The target is a transcriptional regulator from Phyllobacteriaceae.

Target sequence: MNISTNILAASDTRDADLAAALGALAHPARISILRHLAQHEACCCRDVVERIDLAQSTVSQHLKVLVSAGLVLYEPQNRRSRYSVNRPVLDRLSRQVGALLTSCCATPA

Starting minibinder: GPTYEELIIEYVNWAFARLQARGVNVSYDSVDRMLARRVYDRDDEEDEDLTEEDIKGLAEEVIETFANQ

Backbone model:
């Protein structure tokens, strides 16, 4: 029996990955951008700028953060930039956060 | 080829640097907003996509607009 493994509980080796994804969401503008993208099948940066009172370069920087974290997909199309939510990743993130919080709220026996 | 998003960023940086070199008191944000608006307004008016030279020309107009204030 490996007591060290049992006692320490297998830490989620993805804690760093989870933290990075949550860090990408830790800005009100990025939450608003993600919500807007989720409500539309594909958006260019212009569409986001028209909905959110930020300059385009600021919106682009936020989109880069979301793309780098894998939460948003980027597809350039001629002169247009298309952004869409990465639904499988968002679905997985939702389950990871839900599982974490549920396990942390459980009362120790 | 580059997207409008990429070209606007490039030419905002270029225009802002030129305005700073001329001693014009302007925020980066103001230059960004003006160039983006002009590019998309022009794109709405044209049947064909704008070229990089078209966007540079708009950035030159933005420079002169702020420099004449």
């Amino acid at each position: 029996m490996n007591i060290s493994t049992n006692i320490l509980a297998a830490s989620d080796t993805r804690d760093a990955d989870l933290a990075a994804a949550l860090g990408a969401l830790a800005h009100p503008a990025r939450i608003s951008i993600l919500r807007h993208l989720a409500q539309h099948e594909a958006c260019c940066c212009r569409d986001v700028v028209e909905r959110i009172d930020l300059a385009q370069s600021t919106v682009s920087q936020h989109l880069k953060v979301l793309v780098s974290a894998g939460l948003v997909l980027y597809e350039p199309q001629n002169r247009r930039s298309r952004y869409s939510v990465n639904r499988p990743v968002l679905d997985r993130l939702s389950r990871q956060v839900g599982a974490l919080l549920t396990s942390c709220c459980a009362t120790p026996a | 080829g580059p997207t409008y998003e990429e070209l606007i960023i490039e030419y905002v940086n270029w225009a802002f640097a030129r305005l700073q070199a001329r001693g014009v008191n302007v925020s980066y944000d103001s230059v960004d907003r003006m160039l983006a608006r002009r590019v998309y307004d022009r794109d709405d008016e044209e049947d064909e996509d704008l070229t990089e030279e078209d966007i540079k020309g708009l950035a030159e107009e933005v420079i002169e607009t702020f420099a004449n204030q």

The structures and binding effects described here, however plausible, are computed predictions rather than measurements.

Problem: In the starting binder, our first baseline, Leu7 grazes target Arg79 and Asp29 grazes target Ala55. Is L7N/D29E predicted to bind less or more avidly?

Solution: Far less avidly. Binder Asn7 has no steady contact, Glu29 stays marginal, and Pro2 and Thr3 lose contacts with the target's Arg79–Arg80 stretch. Leucine may help position the binder's N-terminus, though either edit could be responsible.

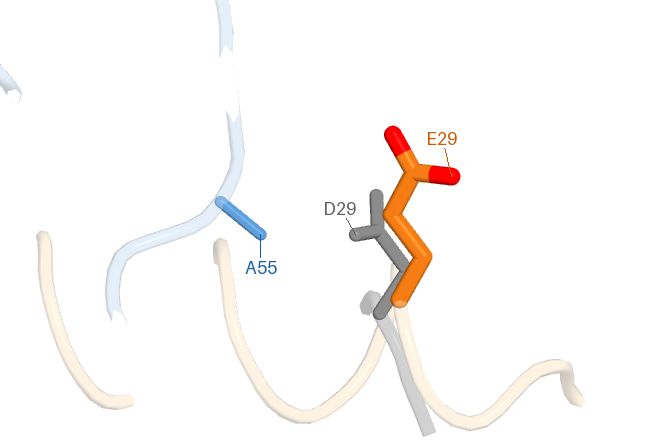
D29E beside target Ala55, with the old side chain gray, the new one orange and the target blue. These views use one predicted model apiece and draw its polar contacts as dashes; the text goes by what most predictions agree on, which may be fewer bonds.

Problem: Binder Glu5 rests against target Cys45 and hydrogen-bonds to target Ser60, Ser81 and Tyr83. Agree or disagree: E5Q improves predicted binding over the baseline?

Solution: Disagree; it is predicted to bind worse. Gln5 keeps those hydrogen bonds but stops packing against Tyr83, and binder Thr3 loses its bond to Ser81. This cluster of hydroxyls probably prefers a charged acceptor to a neutral amide.

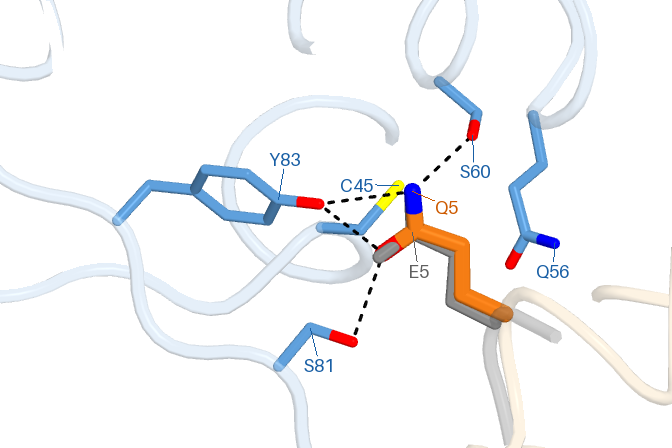
E5Q among target Cys45, Gln56, Ser60, Ser81 and Tyr83.

Problem: Binder Thr3 lies against target Arg79 and Arg80 and hydrogen-bonds to Ser81, while binder Glu52 just reaches Arg79. Does predicted binding survive T3S/E52D intact?

Solution: No, it weakens. Asp52 gains a salt bridge to Arg79, but Ser3 only skims the target. Threonine's methyl group may supply packing and orient its hydroxyl, although the edits are not tested separately.

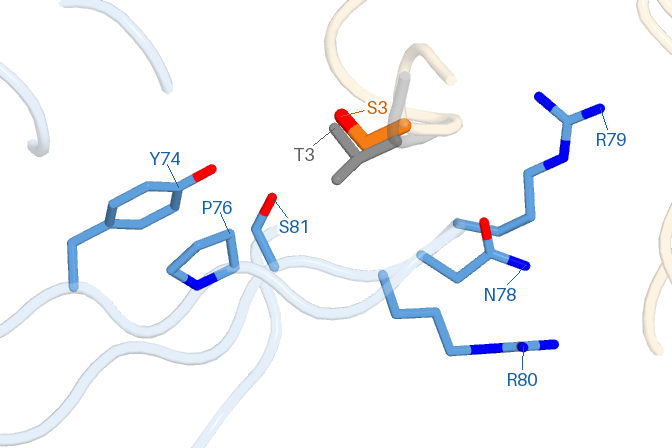
T3S near target Asn78, Arg79, Arg80 and Ser81.

Problem: Binder Asp44 forms a salt bridge with target Arg46. Which tag fits the prediction for D44W: better, worse or tie?

Solution: Tie, so the baseline stays. Trp44 hardly meets Arg46, which suggests that this salt bridge is dispensable.

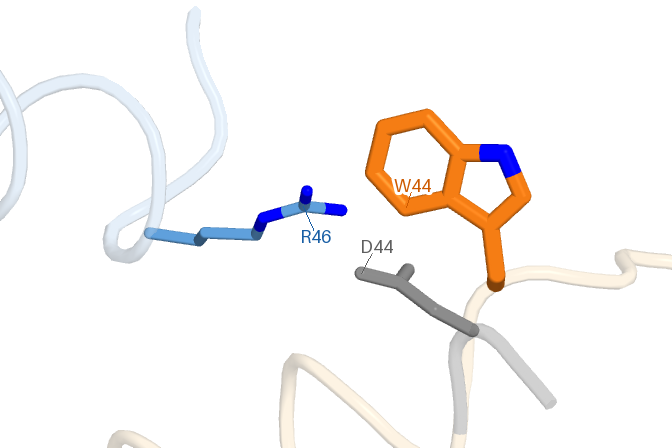
D44W beside target Arg46.

Problem: Binder Asp49 leans on target Arg79 and forms a salt bridge with Arg80. With D49K, is computed binding increased, decreased or unchanged?

Solution: Decreased. Lys49 still touches Arg79 but loses the bridge, and binder Asp44 pairs with Arg80 instead. A positive charge is probably unwelcome beside these arginines.

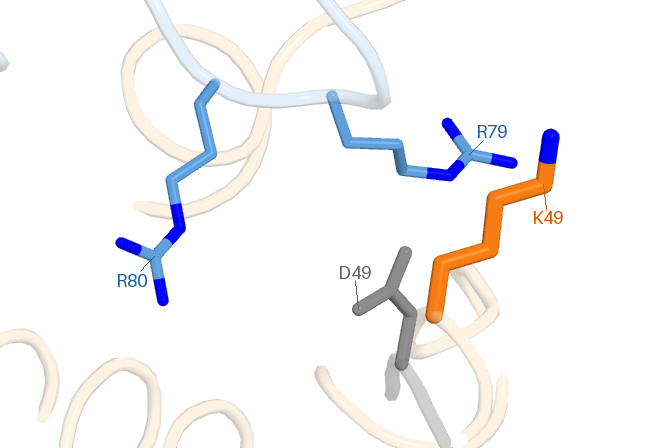
D49K beside target Arg79 and Arg80.

Problem: The backbone of binder Pro2 hydrogen-bonds to target Arg79, and binder Glu5 engages the target's hydroxyl cluster. In which direction does P2W/E5I push predicted binding?

Solution: Sharply downward. No reliable bound structure emerges. Isoleucine cannot replace glutamate's side-chain hydrogen bonds, a likely cause, though the tryptophan may contribute.

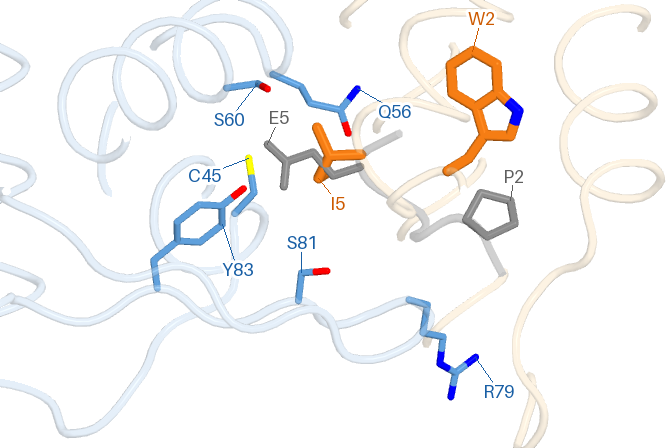
P2W/E5I with target Cys45, Gln56, Ser60, Arg79, Ser81 and Tyr83.

Problem: Binder Ile9 and Asp29 lightly touch target Ser60 and Ala55, respectively. Should we expect I9R/D29A to bind less or more avidly than the baseline?

Solution: Less avidly, by prediction. Arg9 lands near target Lys64, Ala29 remains peripheral, and binder Glu5 loses its packing against target Tyr83. Repulsion between the positive side chains is plausible, but D29A could also matter.

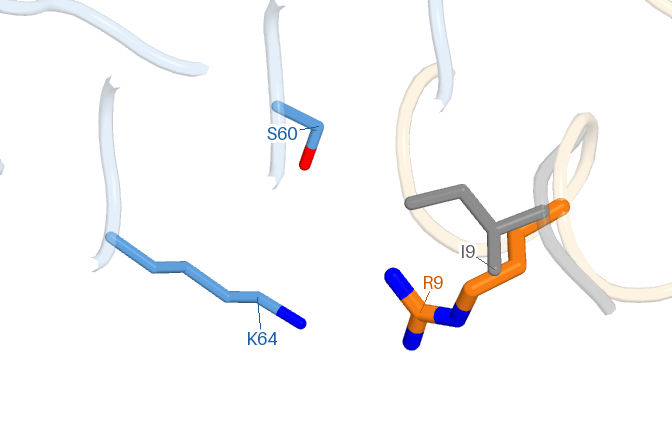
I9R near target Ser60 and Lys64.

Problem: Binder Gly1 brushes target Asn78 and Arg79, while binder Glu5 bonds to the target's hydroxyls. Agree or disagree: G1N/E5K is a better predicted binder?

Solution: Disagree; it comes out far worse, and the binder cannot be placed with confidence. Lysine reverses the charge at position 5 and its side chain cannot accept hydrogen bonds, which probably matters more than the terminal edit.

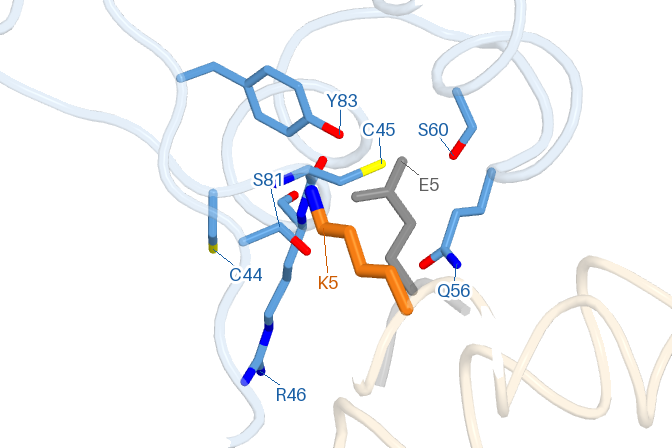
E5K overlaid on the baseline pose, near target Cys45, Ser60, Ser81 and Tyr83.

Problem: Thr51, in a binder loop, makes glancing contact with target Arg79. Does modelled binding survive T51V intact?

Solution: Yes, essentially intact, though the edit is not kept. The similarly sized Val51 touches Arg79 just as lightly, so the hydroxyl seems unimportant here.

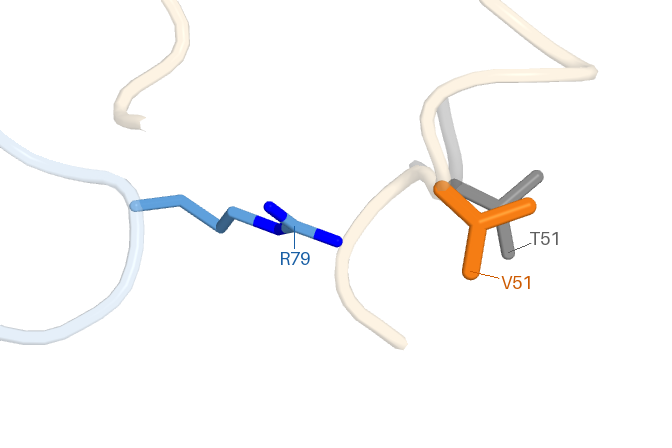
T51V beside target Arg79.

Problem: Binder Tyr4 packs against target Arg79 and Arg80 and shares a backbone-to-backbone hydrogen bond with Arg79. Is the prediction for Y4M better, worse or a tie?

Solution: Worse. Met4 keeps the backbone bond but loses the packing. Binder Pro2 lets go of Arg79, and binder Tyr40 trades its hydrogen bond to target Gln56 for new contacts with target Arg46 and Val49. The cost could lie in these wider shifts.

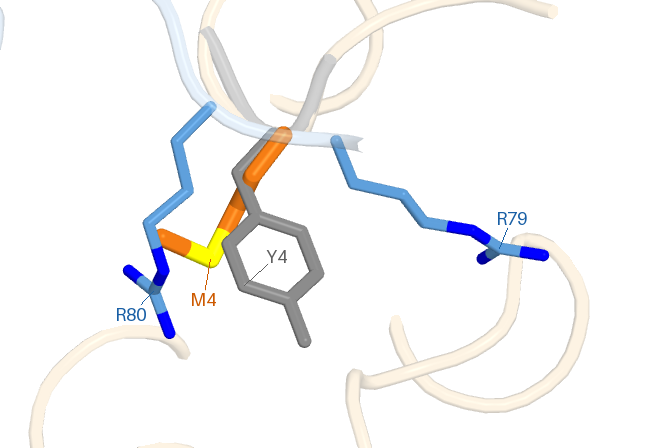
Y4M beside target Arg79 and Arg80.

Problem: Y4G removes the same binder side chain from target Arg79 and Arg80 altogether. Is predicted binding increased, decreased or unchanged?

Solution: About unchanged, and the baseline keeps Tyr4. Gly4 retains the backbone bond, so the ring appears optional, and its loss alone cannot explain methionine's result. Similar shifts occur elsewhere, but binder Tyr40 keeps its bond to target Gln56, which may be the difference.

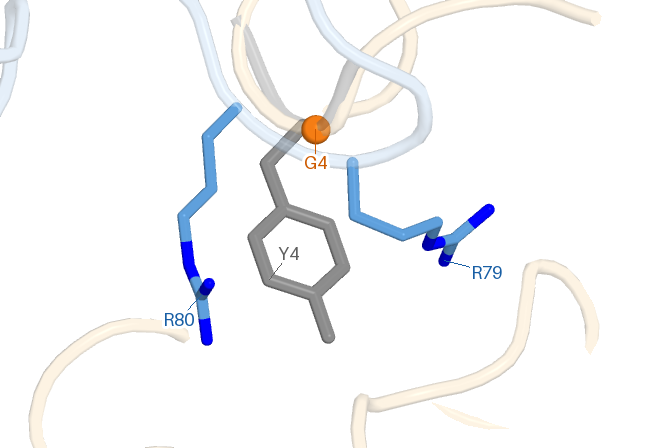
Y4G beside target Arg79 and Arg80.

Problem: Binder Glu6 only just reaches target Tyr74. Which way does E6R push computed binding?

Solution: Nowhere much, and the baseline stands. Arg6 finds no lasting partner, so this position probably lies too far outside the interface for its charge to matter.

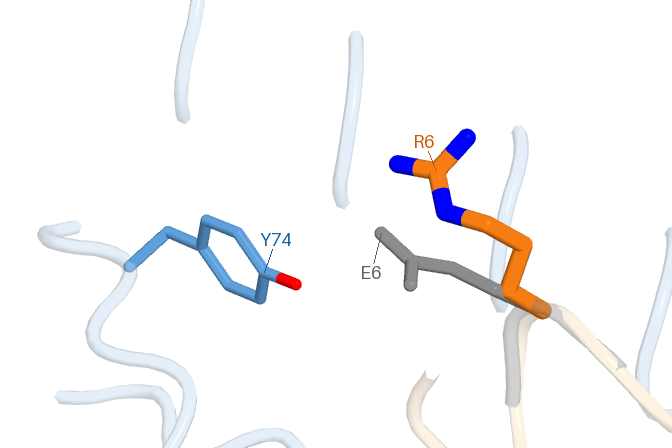
E6R near target Tyr74.

Problem: Tyr40, on the binder's second helix, rests against target Arg46 and hydrogen-bonds to Gln56. Is Y40W predicted to bind less or more avidly?

Solution: More avidly, and this design becomes the baseline. Trp40 preserves both interactions and also reaches target Val49. The larger indole probably covers more surface while still offering a hydrogen-bond donor.

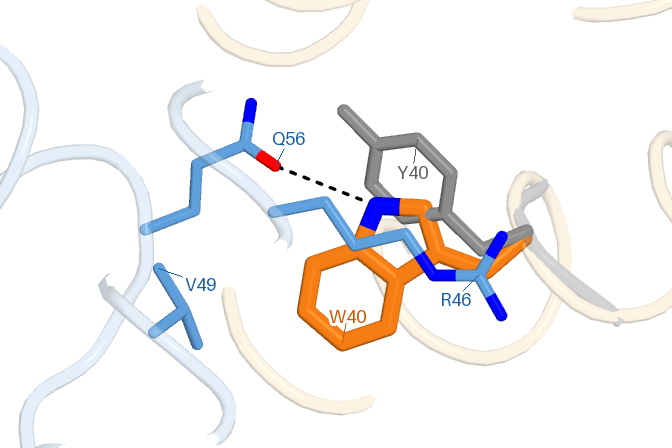
Y40W among target Arg46, Val49 and Gln56.

Problem: In the new baseline, binder Asp49 still touches target Arg79 and pairs with Arg80. Agree or disagree: D49K improves predicted binding in this setting?

Solution: Disagree; the prediction is far worse. Lys49 leaves both arginines for target Asn78. The repeat supports a preference for negative charge here.

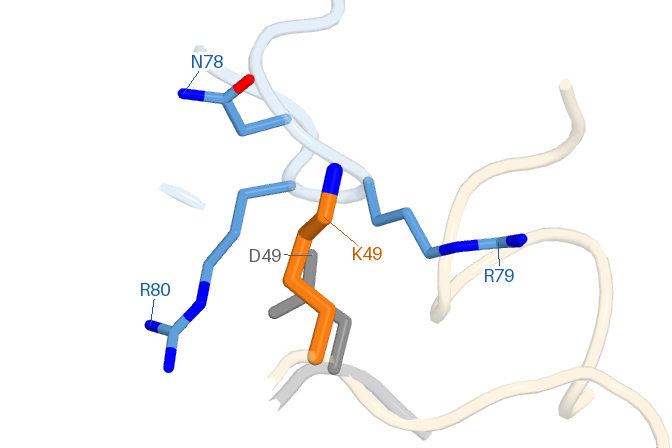
D49K near target Asn78, Arg79 and Arg80.

Problem: Binder Ile8 contacts target Gln56, while binder Arg33 forms a salt bridge with target Asp53 and lies along Leu54 and Ala55. Does predicted binding survive I8V/R33E intact?

Solution: No, it weakens. The shorter Val8 scarcely reaches Gln56, and Glu33 has no stable contact. Lost packing and repulsion from Asp53 could each contribute.

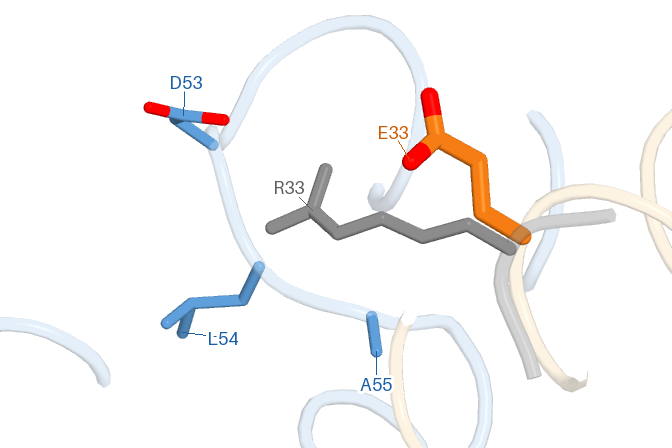
R33E near target Asp53, Leu54 and Ala55.

Problem: Leu7, on the binder's first helix, grazes target Arg79. How would you tag the prediction for L7I: better, worse or tie?

Solution: Worse. Ile7 grazes Arg79 too, so the contacts offer no explanation. A side chain branched closer to the backbone may suit this helix less well.

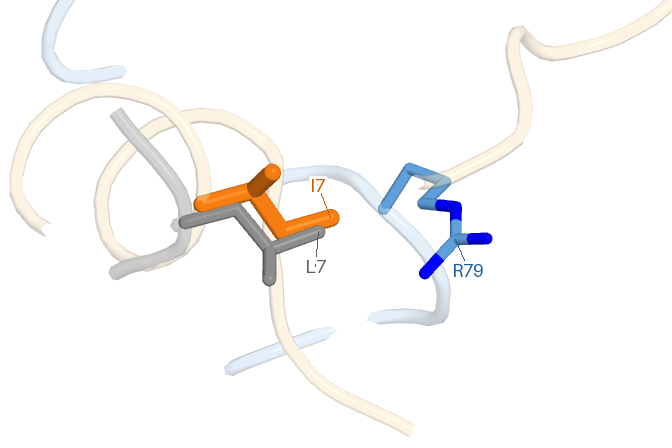
L7I near target Arg79.

Problem: Binder Tyr28 skims target Ser57, and binder Asp43 forms a salt bridge with target Arg80. Does Y28K/D43Y leave modelled binding increased, decreased or unchanged?

Solution: Greatly decreased. Tyr43 replaces the bridge with packing and a hydrogen bond, Lys28 has no steady partner, and binder Asp32 stops packing against Ser57. The damage could arise at either site.

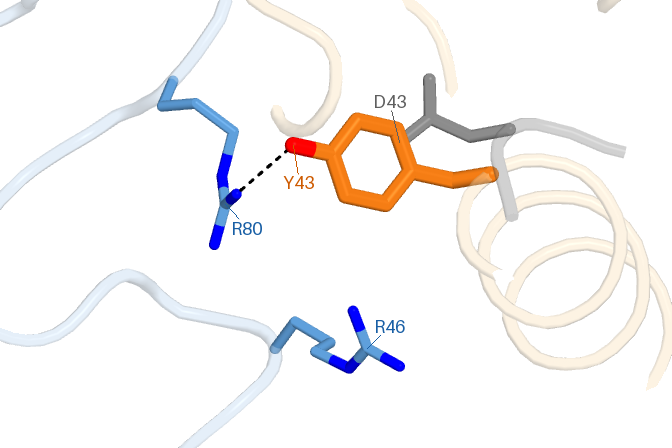
D43Y near target Arg46 and Arg80.

Problem: Binder Pro2 bonds through its backbone to target Arg79, and binder Asp43 pairs with target Arg80. In which direction does P2E/D43L push predicted binding?

Solution: Upward, and both edits join the baseline. Glu2 keeps the backbone bond, while Leu43 only brushes Arg80, so that salt bridge is apparently not essential. Binder Tyr28 gains a hydrogen bond to target Ser57, and binder Glu5 and Asp32 add packing against target Ser81 and Gln56, respectively. The binder may settle more snugly, but neither edit can be credited alone.

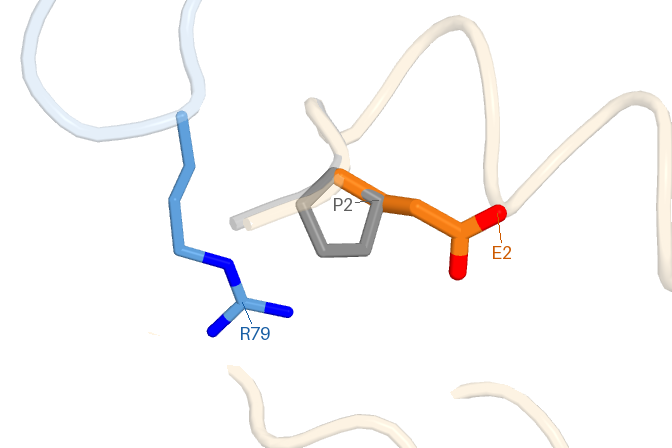
P2E beside target Arg79.

Problem: Binder Glu5 now nestles against target Cys45, Ser60, Ser81 and Tyr83, hydrogen-bonding to all but the cysteine. Is E5R expected to bind less or more avidly?

Solution: Far less avidly in the prediction, which yields no trustworthy bound arrangement. A long, positive hydrogen-bond donor probably cannot stand in for glutamate, in keeping with every other replacement tried here.

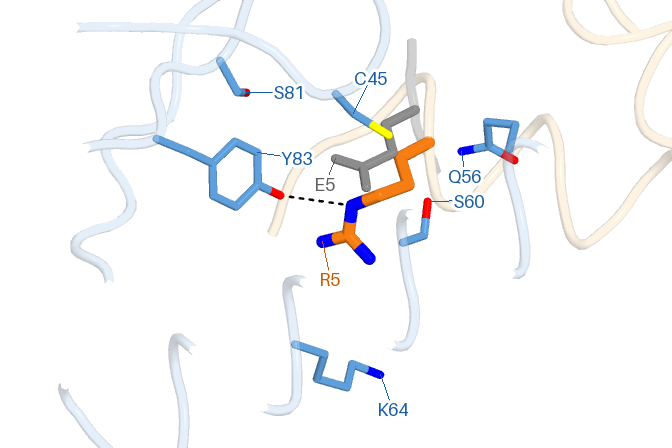
E5R among target Cys45, Gln56, Ser60, Lys64, Ser81 and Tyr83.

The best design carries P2E/Y40W/D43L and is predicted to bind far better than the start, with a confidently modelled interface.

Final sequence: GETYEELIIEYVNWAFARLQARGVNVSYDSVDRMLARRVWDRLDEEDEDLTEEDIKGLAEEVIETFANQ

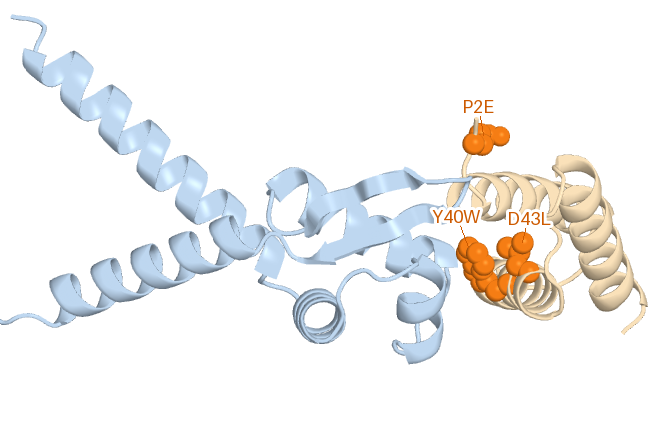
The final complex, with the target pale blue, the binder pale orange and the P2E/Y40W/D43L side chains as orange spheres.

Above all, the predictions favor glutamate at binder position 5, accepting hydrogen bonds from target Ser60, Ser81 and Tyr83. At position 40 they favor tryptophan, which in the final model packs against target Cys45 and Arg46 and bonds to Gln56. The target's Arg79–Arg80 stretch suits an acidic residue at binder position 49 and backbone hydrogen bonds from positions 2, 4 and 50. Binder Glu2 and Leu43 are favored as a pair.

Paired edits give weaker support for keeping binder Thr3 by target Ser81, binder Ile8 against target Gln56, and binder Arg33 opposite target Asp53. Binder Tyr28 and Asp32 supply hydrogen bonds to target Ser57, though neither is tested alone.

The predictions argue against replacing Glu5, even with glutamine, and against positive charge at binder position 49 and possibly 9 and 28. They also disfavor methionine at position 4 and changes to Leu7, despite its slight contact. Binder positions 6, 44 and 51 each tolerate the edit tried there and look like the freest places to vary.